Student: The target is a metal-binding protein from Bacillota, with this sequence: MTSAIIQLESLDCPSCLHKIETTVKALDGVSQEASRAIFNSRKLKVTFDEQLIQLKAIEEAIDDLGYQIEYVKV

The starting minibinder is: SNAYEYFFYKNLRRIRNGGMPEAEESRRRYLAMPEEARDEVEERLRDAGPVSEEAFVAAFNRLVAEVEEEFRRAAAAQ

Backbone model:
Amino acid sequence: MTSAIIQLESLDCPSCLHKIETTVKALDGVSQEASRAIFNSRKLKVTFDEQLIQLKAIEEAIDDLGYQIEYVKV
Amino acid sequence: SNAYEYFFYKNLRRIRNGGMPEAEESRRRYLAMPEEARDEVEERLRDAGPVSEEAFVAAFNRLVAEVEEEFRRAAAAQ
């Protein structure tokens, strides 16, 4: 399992953040119990199995929802 | 789930904006914290799951004090 922090740009919408969290946690290989969104800092903490999913696929899912990623820290 | 998340973030936003006098001292300490400490307060507050405004303020005040102390102790140990 690998952990990453995904910093989002401009987000002042709890329901939007909840949608991002829900979408990412539904991806095969993403840990539902070890992944969560943080509204205060507009971050998504993700834990995933690199054998099942790559970080790029997680980033693409967020981008597909229309949200911009500022940076990713592994 | 959605109803609780609305309640949670509404009250967190109210405290941050100075709308809850009973939390004013803790609000000032919270806003002065590093971002990581504020994130920790939010995470713990979400896990505690307060279900009334009174419980929310009480949990917020307690968690701010706890997280502040933990971060201070961690900084001193470096």

Tutor: All structures and binding outcomes here are computed predictions, not measurements.

Student: The first step makes Glu5Pro, Tyr9Met and Glu42Phe in the binder. Glu5 touches target His18, Tyr9 touches target Pro14 and Phe39, and Glu42 hydrogen-bonds to the target backbone at Phe39 and Asn40. Does association become less stable?

Tutor: Yes, it is predicted to be far less stable. No reliable bound structure emerges. Proline may disturb the first helix, and phenylalanine cannot make glutamate's hydrogen bonds, but the effects cannot be separated.

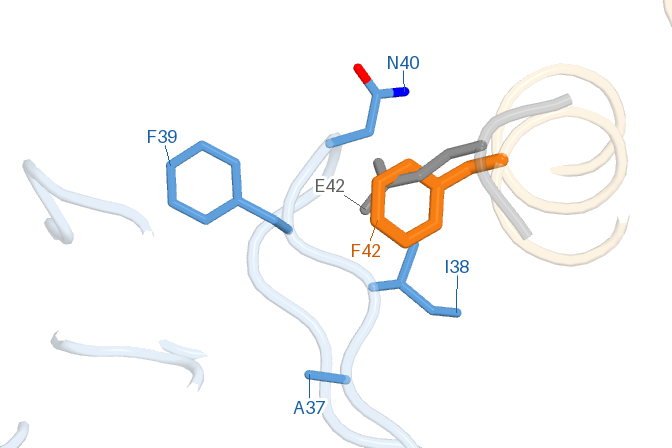
Glu42Phe beside target Ile38, Phe39 and Asn40, with the old side chain gray, the new one orange and target residues blue. The close-ups each come from a single predicted structure, whose polar contacts are dashed; the text follows the consensus of the predictions, so the two can differ.

Student: Binder Arg46, in the third helix, forms a salt bridge with target Glu21 and a hydrogen bond to target Ala37's backbone. Briefly, Arg46Asp and binding?

Tutor: It impairs predicted binding. The new contacts are uncertain, but a negative charge probably sits poorly near Glu21.

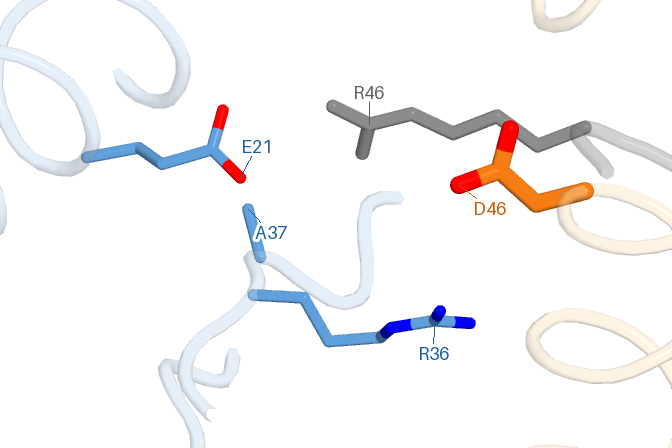
Arg46Asp with target Glu21, Arg36 and Ala37.

Student: How would you categorise Arg46Trp, at that same position: affinity-enhancing, reducing or neutral?

Tutor: Affinity-reducing, as modelled, with no dependable placement. Aromatic bulk apparently cannot stand in for arginine's polar contacts.

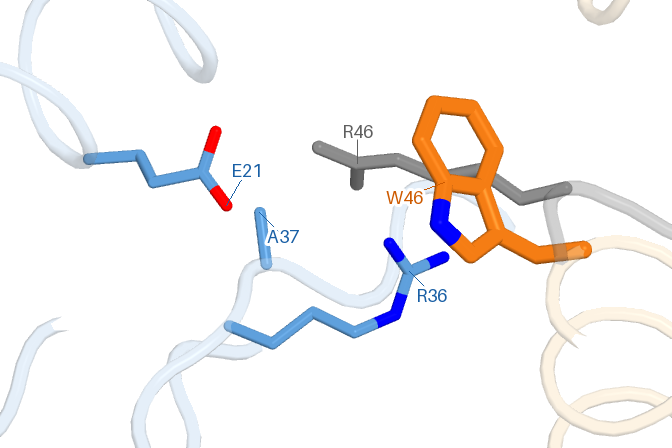
Arg46Trp with target Glu21, Arg36 and Ala37.

Student: Binder Asp39, also in the third helix, touches target Ile38, hydrogen-bonds to Asn40 and Ser41, and pairs with Lys43. Is Asp39Glu worth pursuing?

Tutor: No, it is predicted to bind far worse. Its pose is unresolved, but since the charge is unchanged, the extra length may spoil a close polar fit.

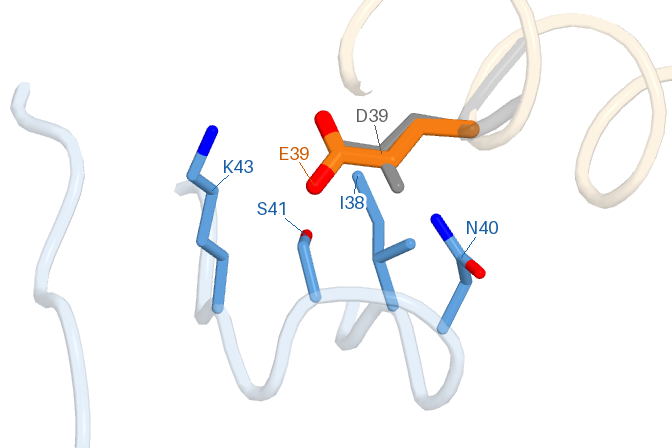
Asp39Glu laid onto the earlier design's pose, with target Ile38, Asn40, Ser41 and Lys43.

Student: A turn away, binder Glu35 rests against target Ser41 and also pairs with Lys43. Should Glu35Ala count as a gain-of-binding variant?

Tutor: No, the computed loss is large. The bound arrangement is unclear, though losing the salt bridge is a plausible cause. The starting design remains the baseline.

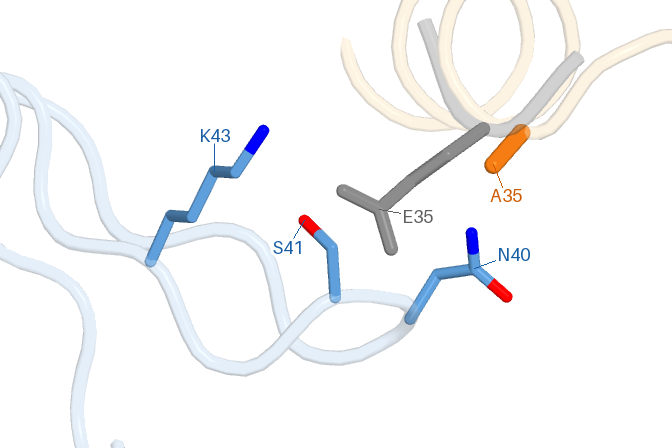
Glu35Ala with target Asn40, Ser41 and Lys43.

Student: In the second helix, binder Tyr30 hydrogen-bonds to target Asn40. Does Tyr30Trp make association less stable?

Tutor: No, predicted association becomes more stable, and this becomes the baseline. Trp30 packs against Asn40, which loses its hydrogen bond from binder Asp39. Binder Tyr6 now reaches target Pro14, while binder Tyr9 meets target His18 and hydrogen-bonds to Glu21. The larger ring may help the whole binder settle differently.

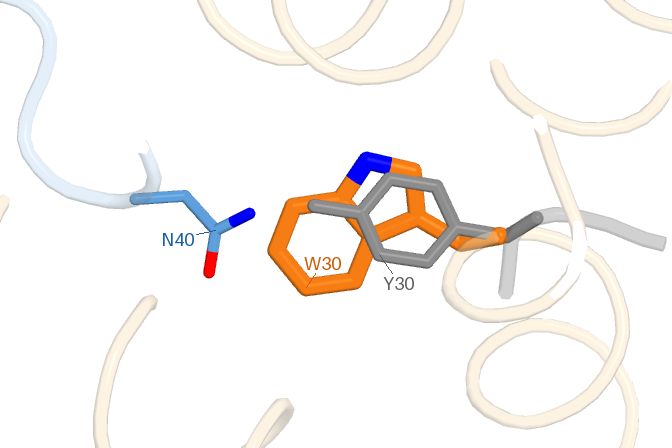
Tyr30Trp with target Asn40.

Student: In this baseline's first helix, Arg13 hydrogen-bonds to the backbone of target Asp12 and lies against Pro14 and Phe39. Briefly, what does Arg13Tyr do to binding?

Tutor: It greatly improves predicted binding and joins Trp30 in the baseline. Tyr13 packs against those same target residues, and a ring probably suits the proline and phenylalanine surfaces. Among other shifts, binder Tyr6 gains contact with target His18, while binder Glu5 leaves His18 and pairs with target Lys25.

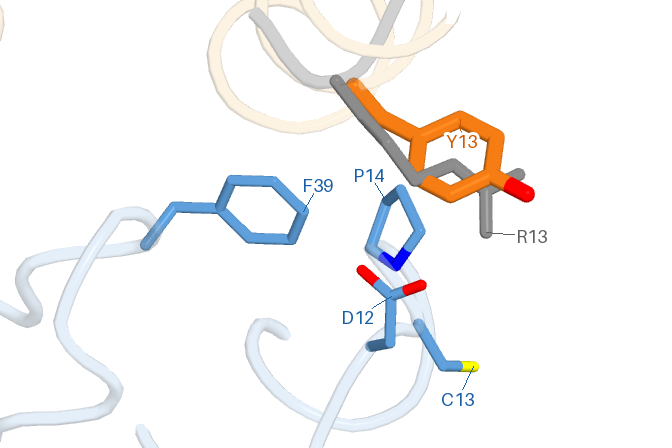
Arg13Tyr with target Asp12, Pro14 and Phe39.

Student: Binder Asp39 now contacts target Ile38, Asn40, Ser41 and Lys43, as it does in the starting design. Is Asp39Gly worth pursuing?

Tutor: No, it is expected to bind far worse, and its placement is uncertain. Glycine removes the side chain and may loosen the helix. Together with the glutamate result, this suggests a need for aspartate's particular fit.

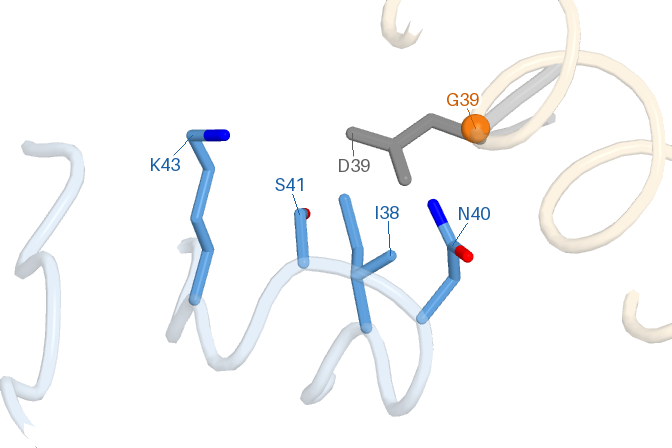
Asp39Gly laid onto the earlier design's pose, with target Ile38, Asn40, Ser41 and Lys43.

Student: The next step combines Tyr9Leu, Glu42Val and Glu43Tyr. Binder Tyr9 covers target Pro14, Leu17, His18, Glu21 and Phe39. Binder Glu42 holds the target backbone, and its neighbour Glu43 touches target Ile38 and pairs with Lys45. Is this a gain-of-binding variant?

Tutor: No, it loses much of its predicted binding, leaving no trustworthy pose. Losing the ring, the backbone hydrogen bonds or the salt bridge could each contribute.

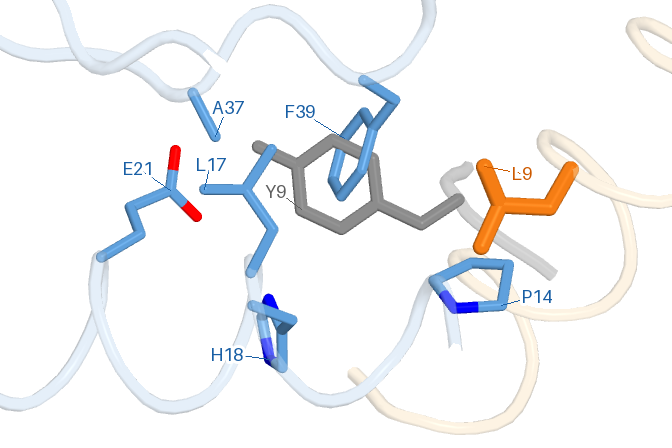
Tyr9Leu with target Pro14, Leu17, His18, Glu21 and Phe39.

Student: Binder Glu5 pairs with target Lys25 but lies near the like-charged Glu21. Does Glu5Arg, together with Tyr9Trp and Glu42Met at the sites just described, destabilise association?

Tutor: Yes, modelled association is far less stable, and the contacts cannot be assigned. Tryptophan may crowd its site, and methionine cannot reproduce the backbone bonds. Every variant so far that replaces Glu42 also replaces Tyr9, so neither can be singled out.

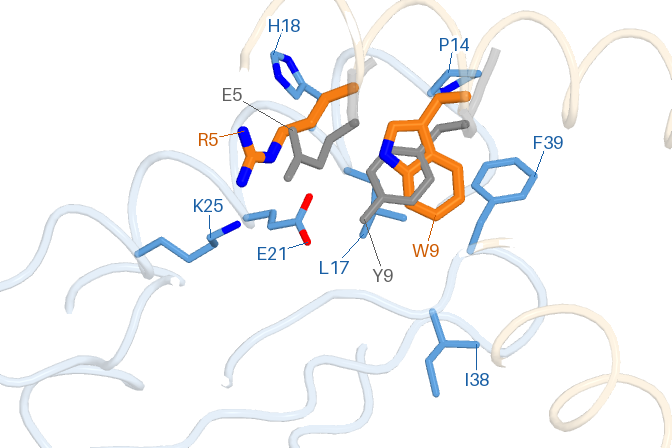
Tyr9Trp and Glu5Arg laid onto the earlier design's pose, with target Pro14, His18, Glu21, Lys25 and Phe39.

Student: In the baseline, binder Arg46 pairs with target Glu21 and leans on target Arg36, close to the positive charges of that residue and Lys25. In brief, Arg46Lys and binding?

Tutor: It severely impairs predicted binding. Lys46 only grazes Glu21, and binder Asn2 and Tyr6 lose contacts with target His18. Positive charge alone seems insufficient. Arginine's reach and broad hydrogen-bonding tip probably matter, which also fits the aspartate and tryptophan results.

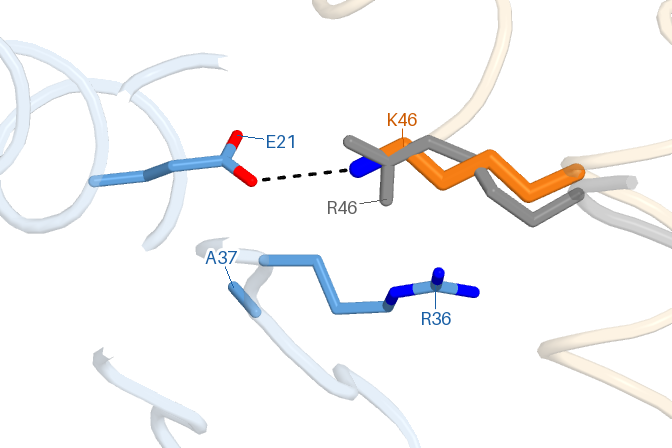
Arg46Lys with target Glu21, Arg36 and Ala37.

Student: Binder Arg38, in the third helix, both packs against and hydrogen-bonds to target Asn40. Is Arg38Glu affinity-enhancing, reducing or neutral?

Tutor: Strongly affinity-reducing, by prediction. Glu38 keeps a hydrogen bond but loses the packing. Some contacts appear elsewhere, while binder Glu5 parts from target Lys25 and binder Tyr6 from target Pro14. Another acid on this acidic helix may unsettle the fit.

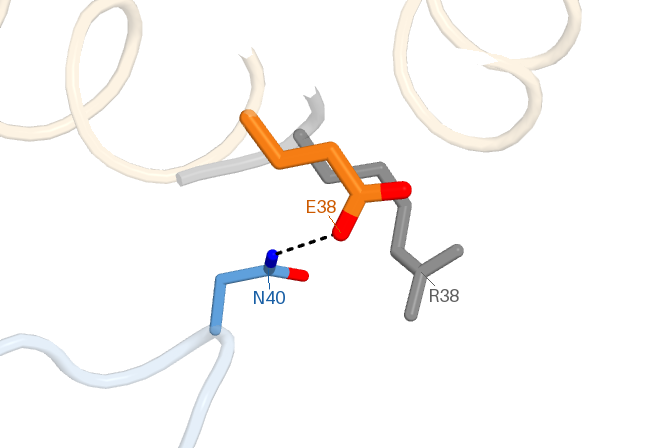
Arg38Glu with target Asn40.

Student: Binder Arg16, in the first helix, forms a salt bridge with target Asp12 and touches Phe39. Is Arg16His worth pursuing?

Tutor: No, its computed binding is worse. His16 still touches Phe39 but loses the bridge, probably because it is shorter and mostly uncharged.

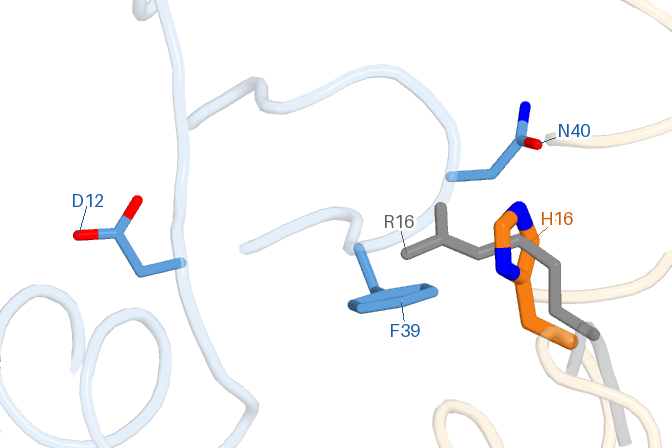
Arg16His with target Asp12, Phe39 and Asn40.

Student: Binder Tyr13 rests on target Asp12, Pro14 and Phe39. Should Tyr13Phe be considered a gain of binding?

Tutor: No, predicted binding is about the same. Phe13 keeps those contacts, suggesting that the ring matters more than the hydroxyl. The baseline retains Tyr13.

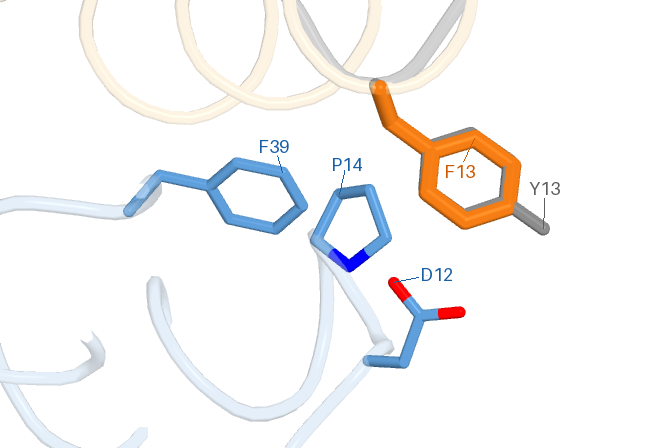
Tyr13Phe with target Asp12, Pro14 and Phe39.

Student: Binder Tyr6, in the first helix, lies against target Pro14, Ser15 and His18, while binder Asp39 and Arg46 pair with target Lys43 and Glu21. Do Tyr6His, Asp39Lys and Arg46Glu together make association less stable?

Tutor: Yes, far less stable in the prediction, with no clear bound arrangement. Both charge reversals could turn attraction into repulsion, and the histidine's own effect is unknown.

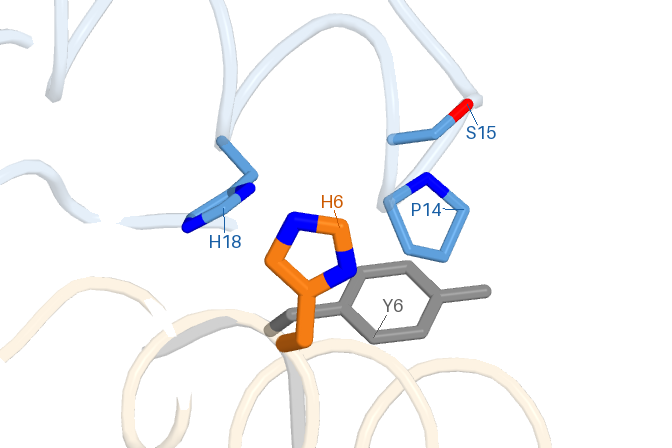
Tyr6His laid onto the earlier design's pose, with target Pro14, Ser15 and His18.

Student: Binder Tyr13 and Arg16 both reach target Asp12 and Phe39, and binder Asp47, in the third helix, pairs with target Arg36. Briefly, how do Tyr13Asn, Arg16His and Asp47Asn together affect binding?

Tutor: They greatly impair modelled binding. Asn13 still touches target Pro14 and Phe39, but His16 and Asn47 make no lasting contact. Arg16His is unfavourable alone, and losing the ring or the Arg36 bridge may add to the cost.

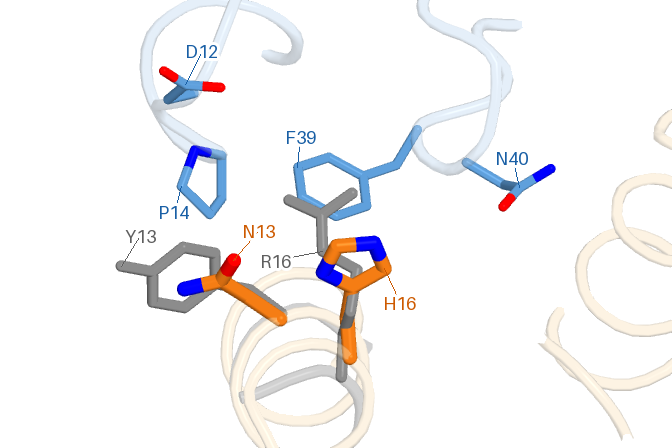
Tyr13Asn and Arg16His with target Asp12, Pro14, Phe39 and Asn40.

Student: Binder Glu5 still pairs with target Lys25 near Glu21. Binder Tyr9 hydrogen-bonds to that Glu21 and packs around target Leu17, and Val51, in a binder loop, has no regular target contact. How would you categorise Glu5Gly, Tyr9Phe and Val51Glu together?

Tutor: Affinity-enhancing, as predicted, so all three are kept. Phe9 gives up the hydrogen bond but retains the packing and adds target Ala37. Gly5 just brushes target His18, and Glu51 finds no stable partner on the target. Backbone hydrogen bonds appear from binder Tyr6 to target His18 and binder Glu43 to target Arg36. A more hydrophobic ring or less repulsion near Glu21 may help, but no replacement is tested alone.

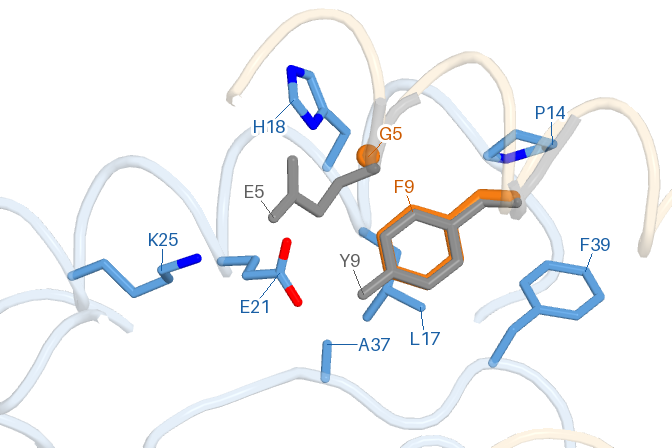
Tyr9Phe and Glu5Gly with target Pro14, Leu17, His18, Glu21, Lys25, Ala37 and Phe39.

Student: Which design is best overall?

Tutor: The one carrying Glu5Gly, Tyr9Phe, Arg13Tyr, Tyr30Trp and Val51Glu, which is predicted to bind far better than the start, with a confidently modelled interface: SNAYGYFFFKNLYRIRNGGMPEAEESRRRWLAMPEEARDEVEERLRDAGPESEEAFVAAFNRLVAEVEEEFRRAAAAQ

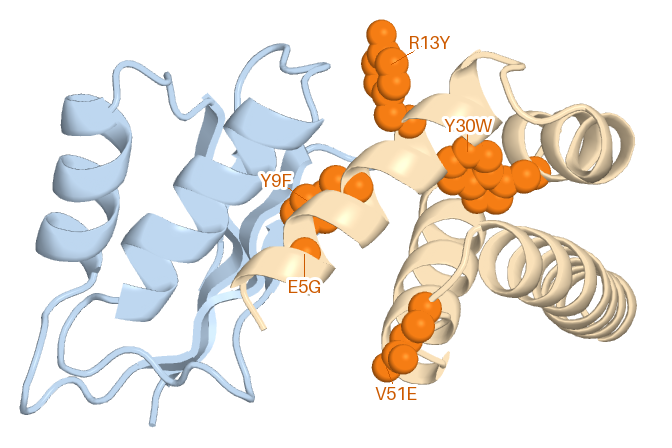
The final complex, with the target pale blue, the binder pale orange and side chains that differ from the start as orange spheres.

Student: What does this target want from a binder?

Tutor: The predictions favor an aromatic face on the first helix, with binder Tyr6, Phe9 and Tyr13 covering the patch around target Pro14, Leu17, His18 and Phe39. Position 13 accepts tyrosine or phenylalanine. Alongside, they favor binder Arg16 to reach target Asp12, and binder Trp30 and Arg38 against target Asn40.

On the third helix, they favor closely fitted charged groups: Glu35 and the short Asp39 facing target Lys43, and Arg46 facing target Glu21. Binder Glu42 bonds to the target backbone, and binder Glu43 and Asp47 pair with target Lys45 and Arg36, though these positions are only tested in combinations.

The predictions argue against removing or reversing these charges, and against assuming that a similar side chain will do. Even Asp39Glu and Arg46Lys, which preserve charge, bring large losses in predicted binding.